Interviewer: The target is an archaeal cupin type-2 domain-containing protein: MLGMIVKHLSEVVPERDGDFTRWYLSRADRGHSLAVRYVELTGIVPPHTHDVEETIFYIEGKGLARVGGKEVRVKPGTMVVVPPGTVHSSIREGLEPLRYLAIFVGSPDL

The starting nanobody, numbered sequentially along its chain, is: EVQLVESGGGLVQPGRSLTLSCAASGFTFDPHFEGWYRQAPGKQRELVAAIYKDKTSYIDSVRGRFTISRDNAKNSIYLQMNSLRPEDTALYYCARNEYDEDTGKDYYYWGQGTQVTVSS

Co-folded model of the target and the binder:
């Protein structure tokens, strides 16, 4: 049985890459099934893929999510599922950062 | 089918400016993402600037110094690089992602690169 994980964002040092800031809340490489990240986006995440499913739940701001050839506007409360191997990107719109929880089935880093 | 050709690189002194151009040719569908990447020797390729519709994005080390722009009539993107520093030395690539509705797939295109060297 895997142990409980408890983290608050204030306890995590974020990793910033330009307009894309990530808080790593859980990593699947520690015997858990899901990787969980909190994300703050102030620009564009370029099109990319990973071989695990990603679920994105948007918390604050507005933006665009592009998954394959489909583009949708996102706002707080929107959920988007990105199937494994699907090209996707995210774009912040408006003045506020686009903030969301990114959940992966497996490790996108492995 | 689509070809991307970068130009405008060169050897310049610190503090100077360069403009990189990337012209696309061949059949294109919908240009959804375009960007400039760079790769210094021994380093991984990194995104420098991106453009999608009317939105732009930059990495911190170039923000305020570099500007990406697009001219749809010429099917080209540009990178204006001001206040160049030695750490900007790299091979610069343009990239484009397009979605082909007929195949249902995204396609990635990369240029061959243009060298920028900033040295006194």
């Amino acid at each position: 049985m895997l142990g409980m994980i408890v983290k608050h964002l204030s306890e995590v040092v974020p990793e910033r890459d330009g307009d894309f800031t990530r808080w790593y809340l859980s990593r699947a490489d520690r015997g858990h099934s899901l990787a969980v990240r909190y994300v703050e986006l102030t620009g564009i995440v370029p099109p990319h893929t990973h071989d695990v499913e990603e679920t994105i739940f948007y918390i604050e701001g507005k933006g665009l999510a592009r998954v394959g050839g489909k583009e949708v506007r996102v706002k707080p409360g929107t959920m988007v599922v990105v199937p494994p191997g699907t090209v996707h990107s995210s774009i912040r719109e408006g003045l506020e950062p686009l903030r969301y929880l990114a959940i992966f089935v497996g490790s996108p880093d492995l | 089918e689509v070809q991307l050709v970068e130009s405008g690189g060169g050897l310049v002194q610190p503090g100077r400016s360069l403009t990189l151009s990337c012209a696309a040719s061949g059949f294109t569908f919908d240009p959804h993402f375009e960007g400039w990447y760079r790769q210094a020797p021994g380093k991984q390729r990194e995104l420098v600037a991106a453009i999608y519709k009317d939105k732009t994005s930059y990495i911190d080390s170039v923000r305020g110094r570099f500007t990406i722009s697009r001219d749809n009539a010429k099917n080209s993107i540009y990178l204006q690089m001001n206040s160049l520093r030695p750490e900007d030395t790299a091979l610069y690539y343009c990239a484009r992602n397009e979605y082909d509705e007929d195949t249902g797939k995204d396609y990635y295109y990369w240029g061959q690169g243009t060298q920028v060297t900033v040295s006194s």

Designer: All structures and binding effects here are computed, not measured.

Interviewer: What happens with the binder mutation Ile51 to Arg, in CDR2?

Designer: The modelled interaction gets much weaker. Ile51 only grazes the target's Ile44, and with Arg the binder has no reliable placement. So little contact is at stake that I suspect the long, charged side chain disturbs the binder's own structure.

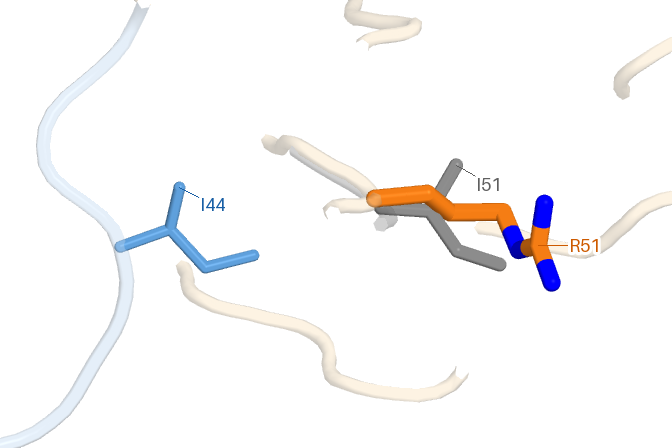
Ile51 to Arg is overlaid on the starting pose near target Ile44, with the old side chain gray, the new one orange and the target's residues blue. These views use one predicted model apiece and draw its polar contacts as dashes; the text goes by what most predictions agree on, which may be fewer bonds.

Interviewer: And Asn97 to Glu, in CDR3?

Designer: That mutant is a far poorer predicted binder than the start. Asn97 rests against Pro47 in a target loop, while the Glu version yields no convincing complex. Glu is longer and may not fit, and proline offers nothing to balance its charge.

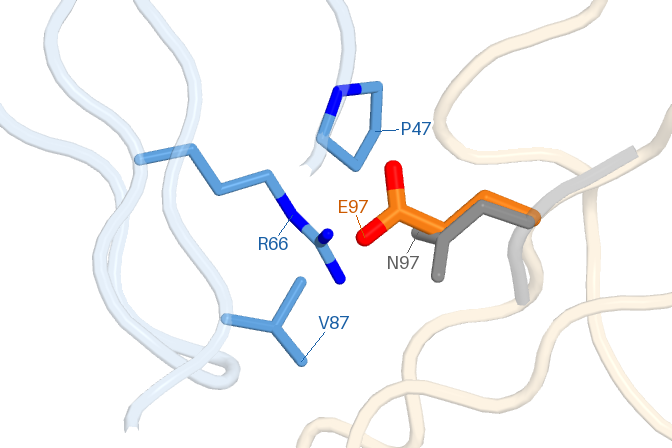
Asn97 to Glu is laid onto the starting pose beside target Pro47, Arg66 and Val87.

Interviewer: What about Lys55 to Val, in CDR2?

Designer: The modelled interaction gets stronger. Lys55 lies against Ile91 on a target strand. Val keeps that contact and adds the target's loop residues Gly43 and Ile44, so a compact hydrophobic side chain seems to suit this nonpolar patch. The mutant becomes the template, the best design so far, on which further mutations are made and judged.

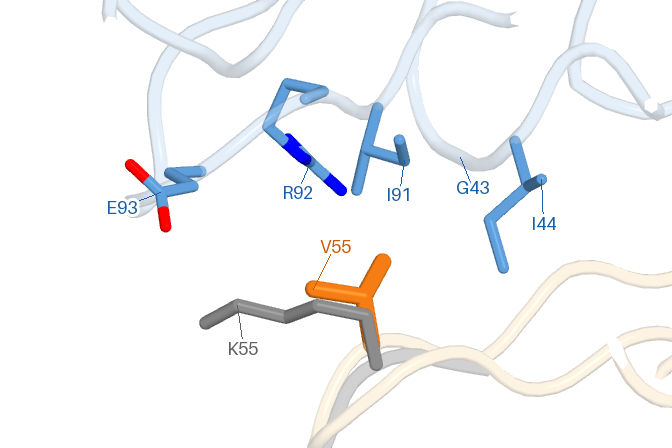
Lys55 to Val is shown with target Gly43, Ile44 and Ile91.

Interviewer: How do His32 to Thr in CDR1 and Tyr99 to Glu in CDR3 do together?

Designer: They give a better predicted binder, and both enter the template. Thr32 still touches the target's Arg66, though without the hydrogen bond that His made. Tyr99 lay against the target's Gly68 and Gly69, whereas Glu99 forms a salt bridge with Arg66, stays against Gly69 and hydrogen-bonds to its backbone. The binder's Tyr108 also gains a hydrogen bond to the backbone of target Pro47. The new charge pairing is a plausible contributor, but neither mutation appears alone, so the credit can't be divided.

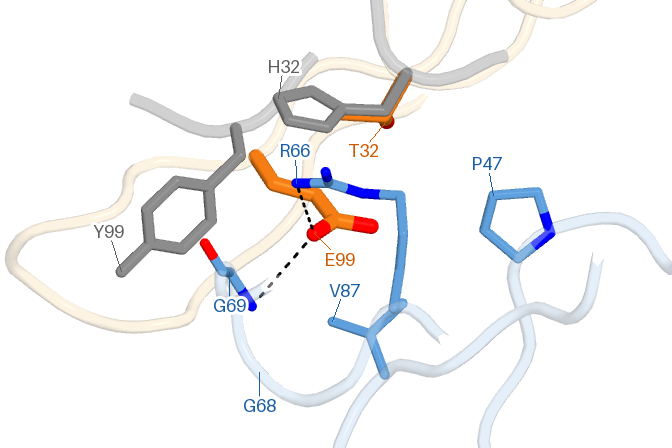
His32 to Thr and Tyr99 to Glu appear with target Pro47, Arg66, Gly68 and Gly69.

Interviewer: What does Asp102 to Asn do, further along CDR3?

Designer: Predicted binding is essentially unchanged. Neither side chain makes a lasting contact with the target, which probably explains why removing the charge matters so little. The template keeps Asp102.

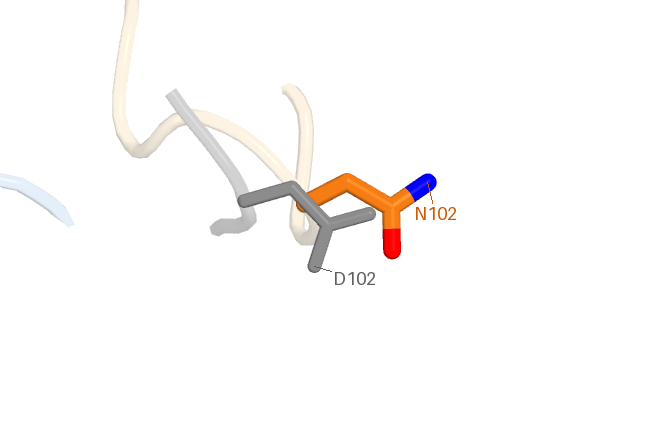
Asp102 to Asn is shown with no target residue near enough to draw.

Interviewer: Suppose Ser57 to Leu, in CDR2, comes with Glu99 to Tyr.

Designer: Then the modelled interaction is far weaker, and no dependable binding arrangement emerges. Ser57 nestles against the target's Gly43 and Ile44, hydrogen-bonding to Asp19 and the Ile44 backbone. Leu is bulkier and has no hydroxyl, while Tyr99 cannot form the salt bridge to target Arg66. Since the starting design accommodates Tyr99, I suspect Leu57 more, but this pair doesn't isolate it.

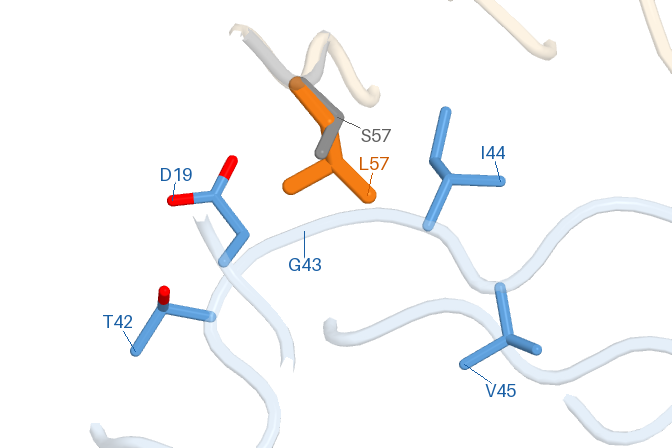
Ser57 to Leu is overlaid on the template's pose near target Asp19, Gly43 and Ile44.

Interviewer: How does Lys53 to Tyr fare, also in CDR2?

Designer: It makes a much poorer predicted binder. Lys53 forms a salt bridge with Glu71 on a target strand, and the mutant can't be placed with any certainty. The likely reason is that a neutral ring cannot replace a flexible, positively charged partner for that carboxylate.

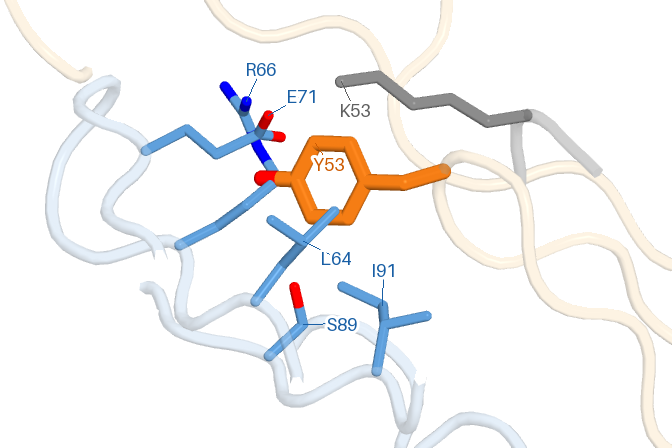
Lys53 to Tyr is laid onto the template's pose near target Leu64, Arg66 and Glu71.

Interviewer: And next door, Tyr52 to Trp?

Designer: The modelled interaction weakens sharply, leaving no trustworthy pose. Tyr52 hydrogen-bonds to the target's Arg66 and Glu71 while leaning on Arg66 and Ile91. Trp is still aromatic, but it lacks the hydroxyl, and its larger ring system may fit poorly against these strands.

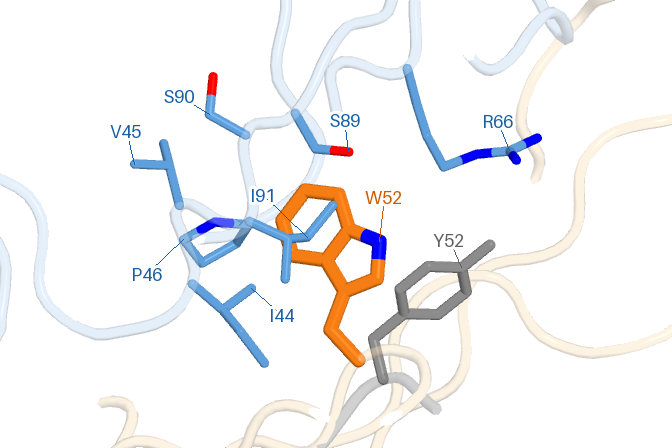
Tyr52 to Trp is superimposed on the template's pose among target Ile44, Pro46, Arg66 and Ile91.

Interviewer: What comes of Thr56 to Gln, in the same loop?

Designer: The computed interaction stays about level, so Thr56 remains in the template. Both residues only brush the target's Asp19, Gly43 and Ile44, and exchanging one polar side chain for another appears to be tolerated.

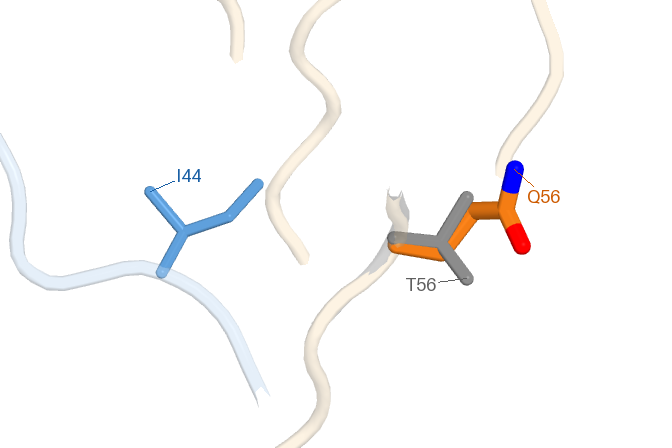
Thr56 to Gln is shown beside target Ile44.

Interviewer: Back in CDR3, what about Asn97 to Met?

Designer: This is a far poorer predicted binder. Met still touches the target's Pro47, but contacts suffer elsewhere. The binder's Tyr52 loses its hydrogen bond and packing with target Arg66, and its Tyr108 loses the hydrogen bond to the Pro47 backbone. Met and Glu are both longer than Asn, which suggests limited room here, whatever the charge.

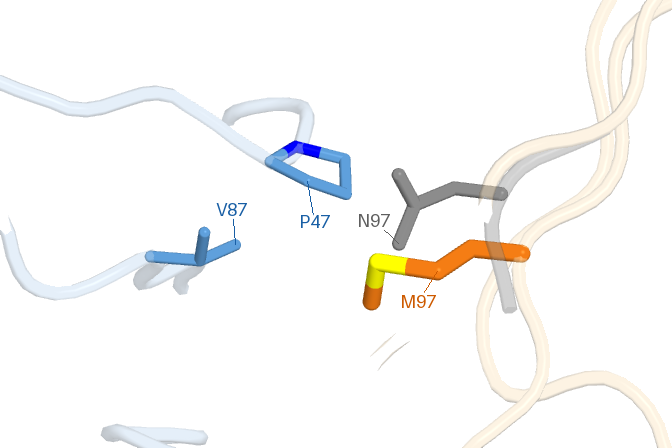
Asn97 to Met appears with target Pro47 and Val87.

Interviewer: What happens with Thr56 to Leu?

Designer: The modelled interaction gets much weaker, and the binder's position becomes uncertain. The faint contacts Thr56 makes with the target don't explain a loss that large.

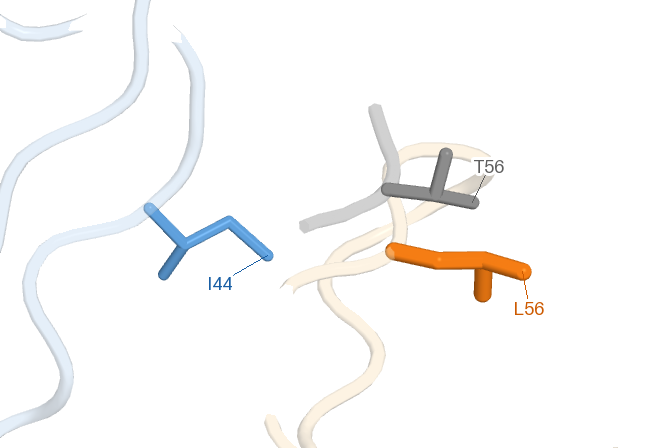
Thr56 to Leu is shown near target Ile44.

Interviewer: And Thr56 to Ile?

Designer: Again a far poorer predicted binder, with no settled pose. Ile branches close to the backbone as Thr does, so that shape isn't enough. With Gln tolerated and both Leu and Ile costly, I infer a preference for polarity, although the glancing target contacts don't reveal why.

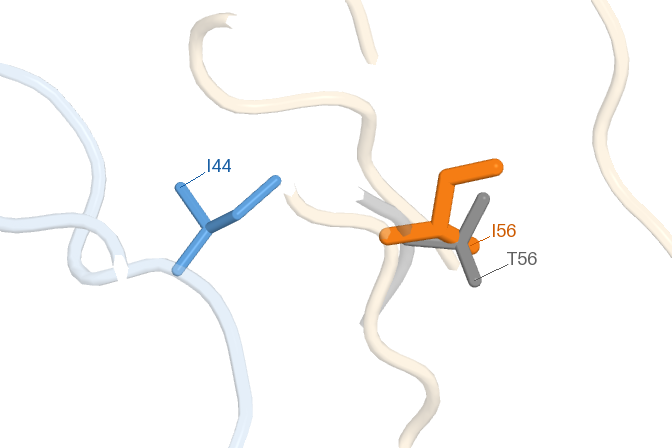
Thr56 to Ile is overlaid on the template's pose beside target Ile44.

Interviewer: How about Ile51 to Phe in CDR2, together with Glu101 to Asp in CDR3?

Designer: Predicted binding is much weaker, and no credible complex results. In the template, Ile51 just reaches target Ile44 and Glu101 skims target Gly69, so direct contacts explain little. Both Phe and Arg at position 51 might disrupt the support for CDR2, but Asp101 could also contribute here.

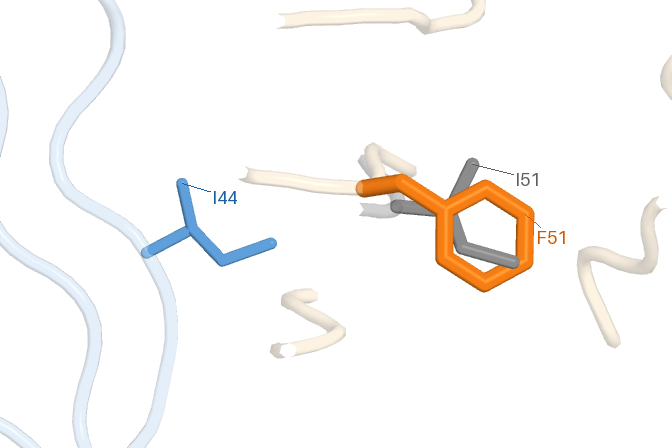
Ile51 to Phe is laid onto the template's pose near target Ile44.

Interviewer: What does Tyr52 to Met do?

Designer: The modelled interaction gets weaker, and the binder shifts. Met cannot reproduce Tyr's hydrogen bonds to target Arg66 and Glu71, and settles against the target's Leu64, Ala65, Ser90 and Ile91. The binder's Asp54 gains a salt bridge to target Arg73, and its Leu47 meets target Ile44. Meanwhile, binder Val55 trades target Ile44 for Leu64, and binder Ser57 loses its hydrogen bond to target Asp19 and its contact with Gly43. The new contacts apparently don't make up for the old ones.

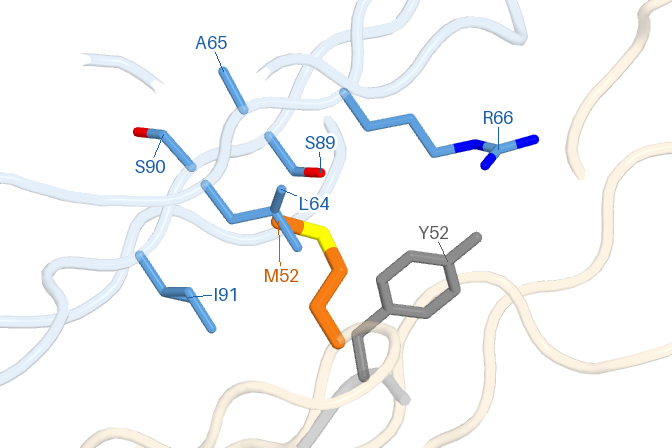
Tyr52 to Met is shown with the old binder laid onto the new pose, near target Leu64, Ala65, Ser90 and Ile91.

Interviewer: And Tyr52 to Asn?

Designer: A much poorer predicted binder results, with no reliable placement. Asn can hydrogen-bond, but is probably too short to reach the target's Arg66 and Glu71 while covering Ile91. Taken with Trp and Met, this suggests the site needs Tyr's combination of reach, ring and hydroxyl.

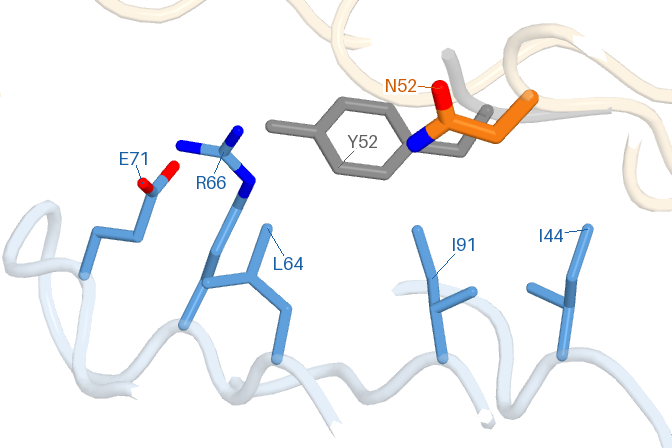
Tyr52 to Asn appears with target Arg66, Glu71 and Ile91.

Interviewer: What about Tyr108 to Trp, in CDR3?

Designer: The modelled interaction gets stronger, and Trp108 joins the template. Tyr108 sits against the target's Pro47 and hydrogen-bonds to its backbone, while Trp keeps only the packing. Aromatic faces pair well with proline rings, so the broader surface may outweigh the lost bond, though the contacts alone don't establish that.

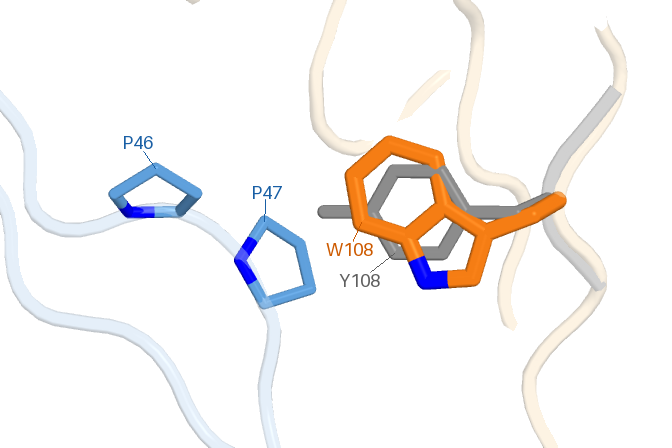
Tyr108 to Trp is shown beside target Pro46 and Pro47.

Interviewer: Which design comes out best overall?

Designer: The one carrying His32 to Thr, Lys55 to Val, Tyr99 to Glu and Tyr108 to Trp, a far better predicted binder than the start. Its sequence is: EVQLVESGGGLVQPGRSLTLSCAASGFTFDPTFEGWYRQAPGKQRELVAAIYKDVTSYIDSVRGRFTISRDNAKNSIYLQMNSLRPEDTALYYCARNEEDEDTGKDYWYWGQGTQVTVSS

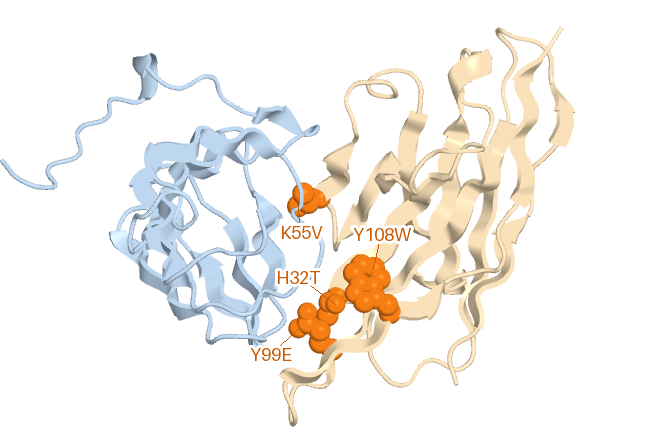
The whole final complex shows the target in pale blue and the binder in pale orange, with side chains that differ from the start as orange spheres.

Interviewer: So what does this target want from a binder?

Designer: Along the target's strands, the predictions favor polar and charged partners for Arg66 and Glu71. The binder's Tyr52 hydrogen-bonds to both, and its positive Lys53 pairs with Glu71. Its negative Glu99, favored in combination with Thr32, pairs with Arg66.

On the nonpolar surfaces, they favor a compact hydrophobic residue at binder position 55, against target Ile44 and Ile91, and a broad aromatic at 108, against target Pro47. Small polar residues seem to suit binder positions 57 and 97, close against the target's loops.

Other contacts persist without being varied. The binder's Phe33 covers target Ile44, Pro46 and Pro47, and its Asp106 touches target Val87. Its Tyr58 backbone and framework Arg63 engage target Asp19, while its framework Asp60 pairs with target Arg16.

In the binder, the predictions argue against replacing Tyr52, giving up the charge at 53, lengthening 97 or making 56 hydrophobic, and less certainly against bulk at 57. They also favor keeping Ile51, which, like Thr56, hardly meets the target yet appears sensitive to what takes its place.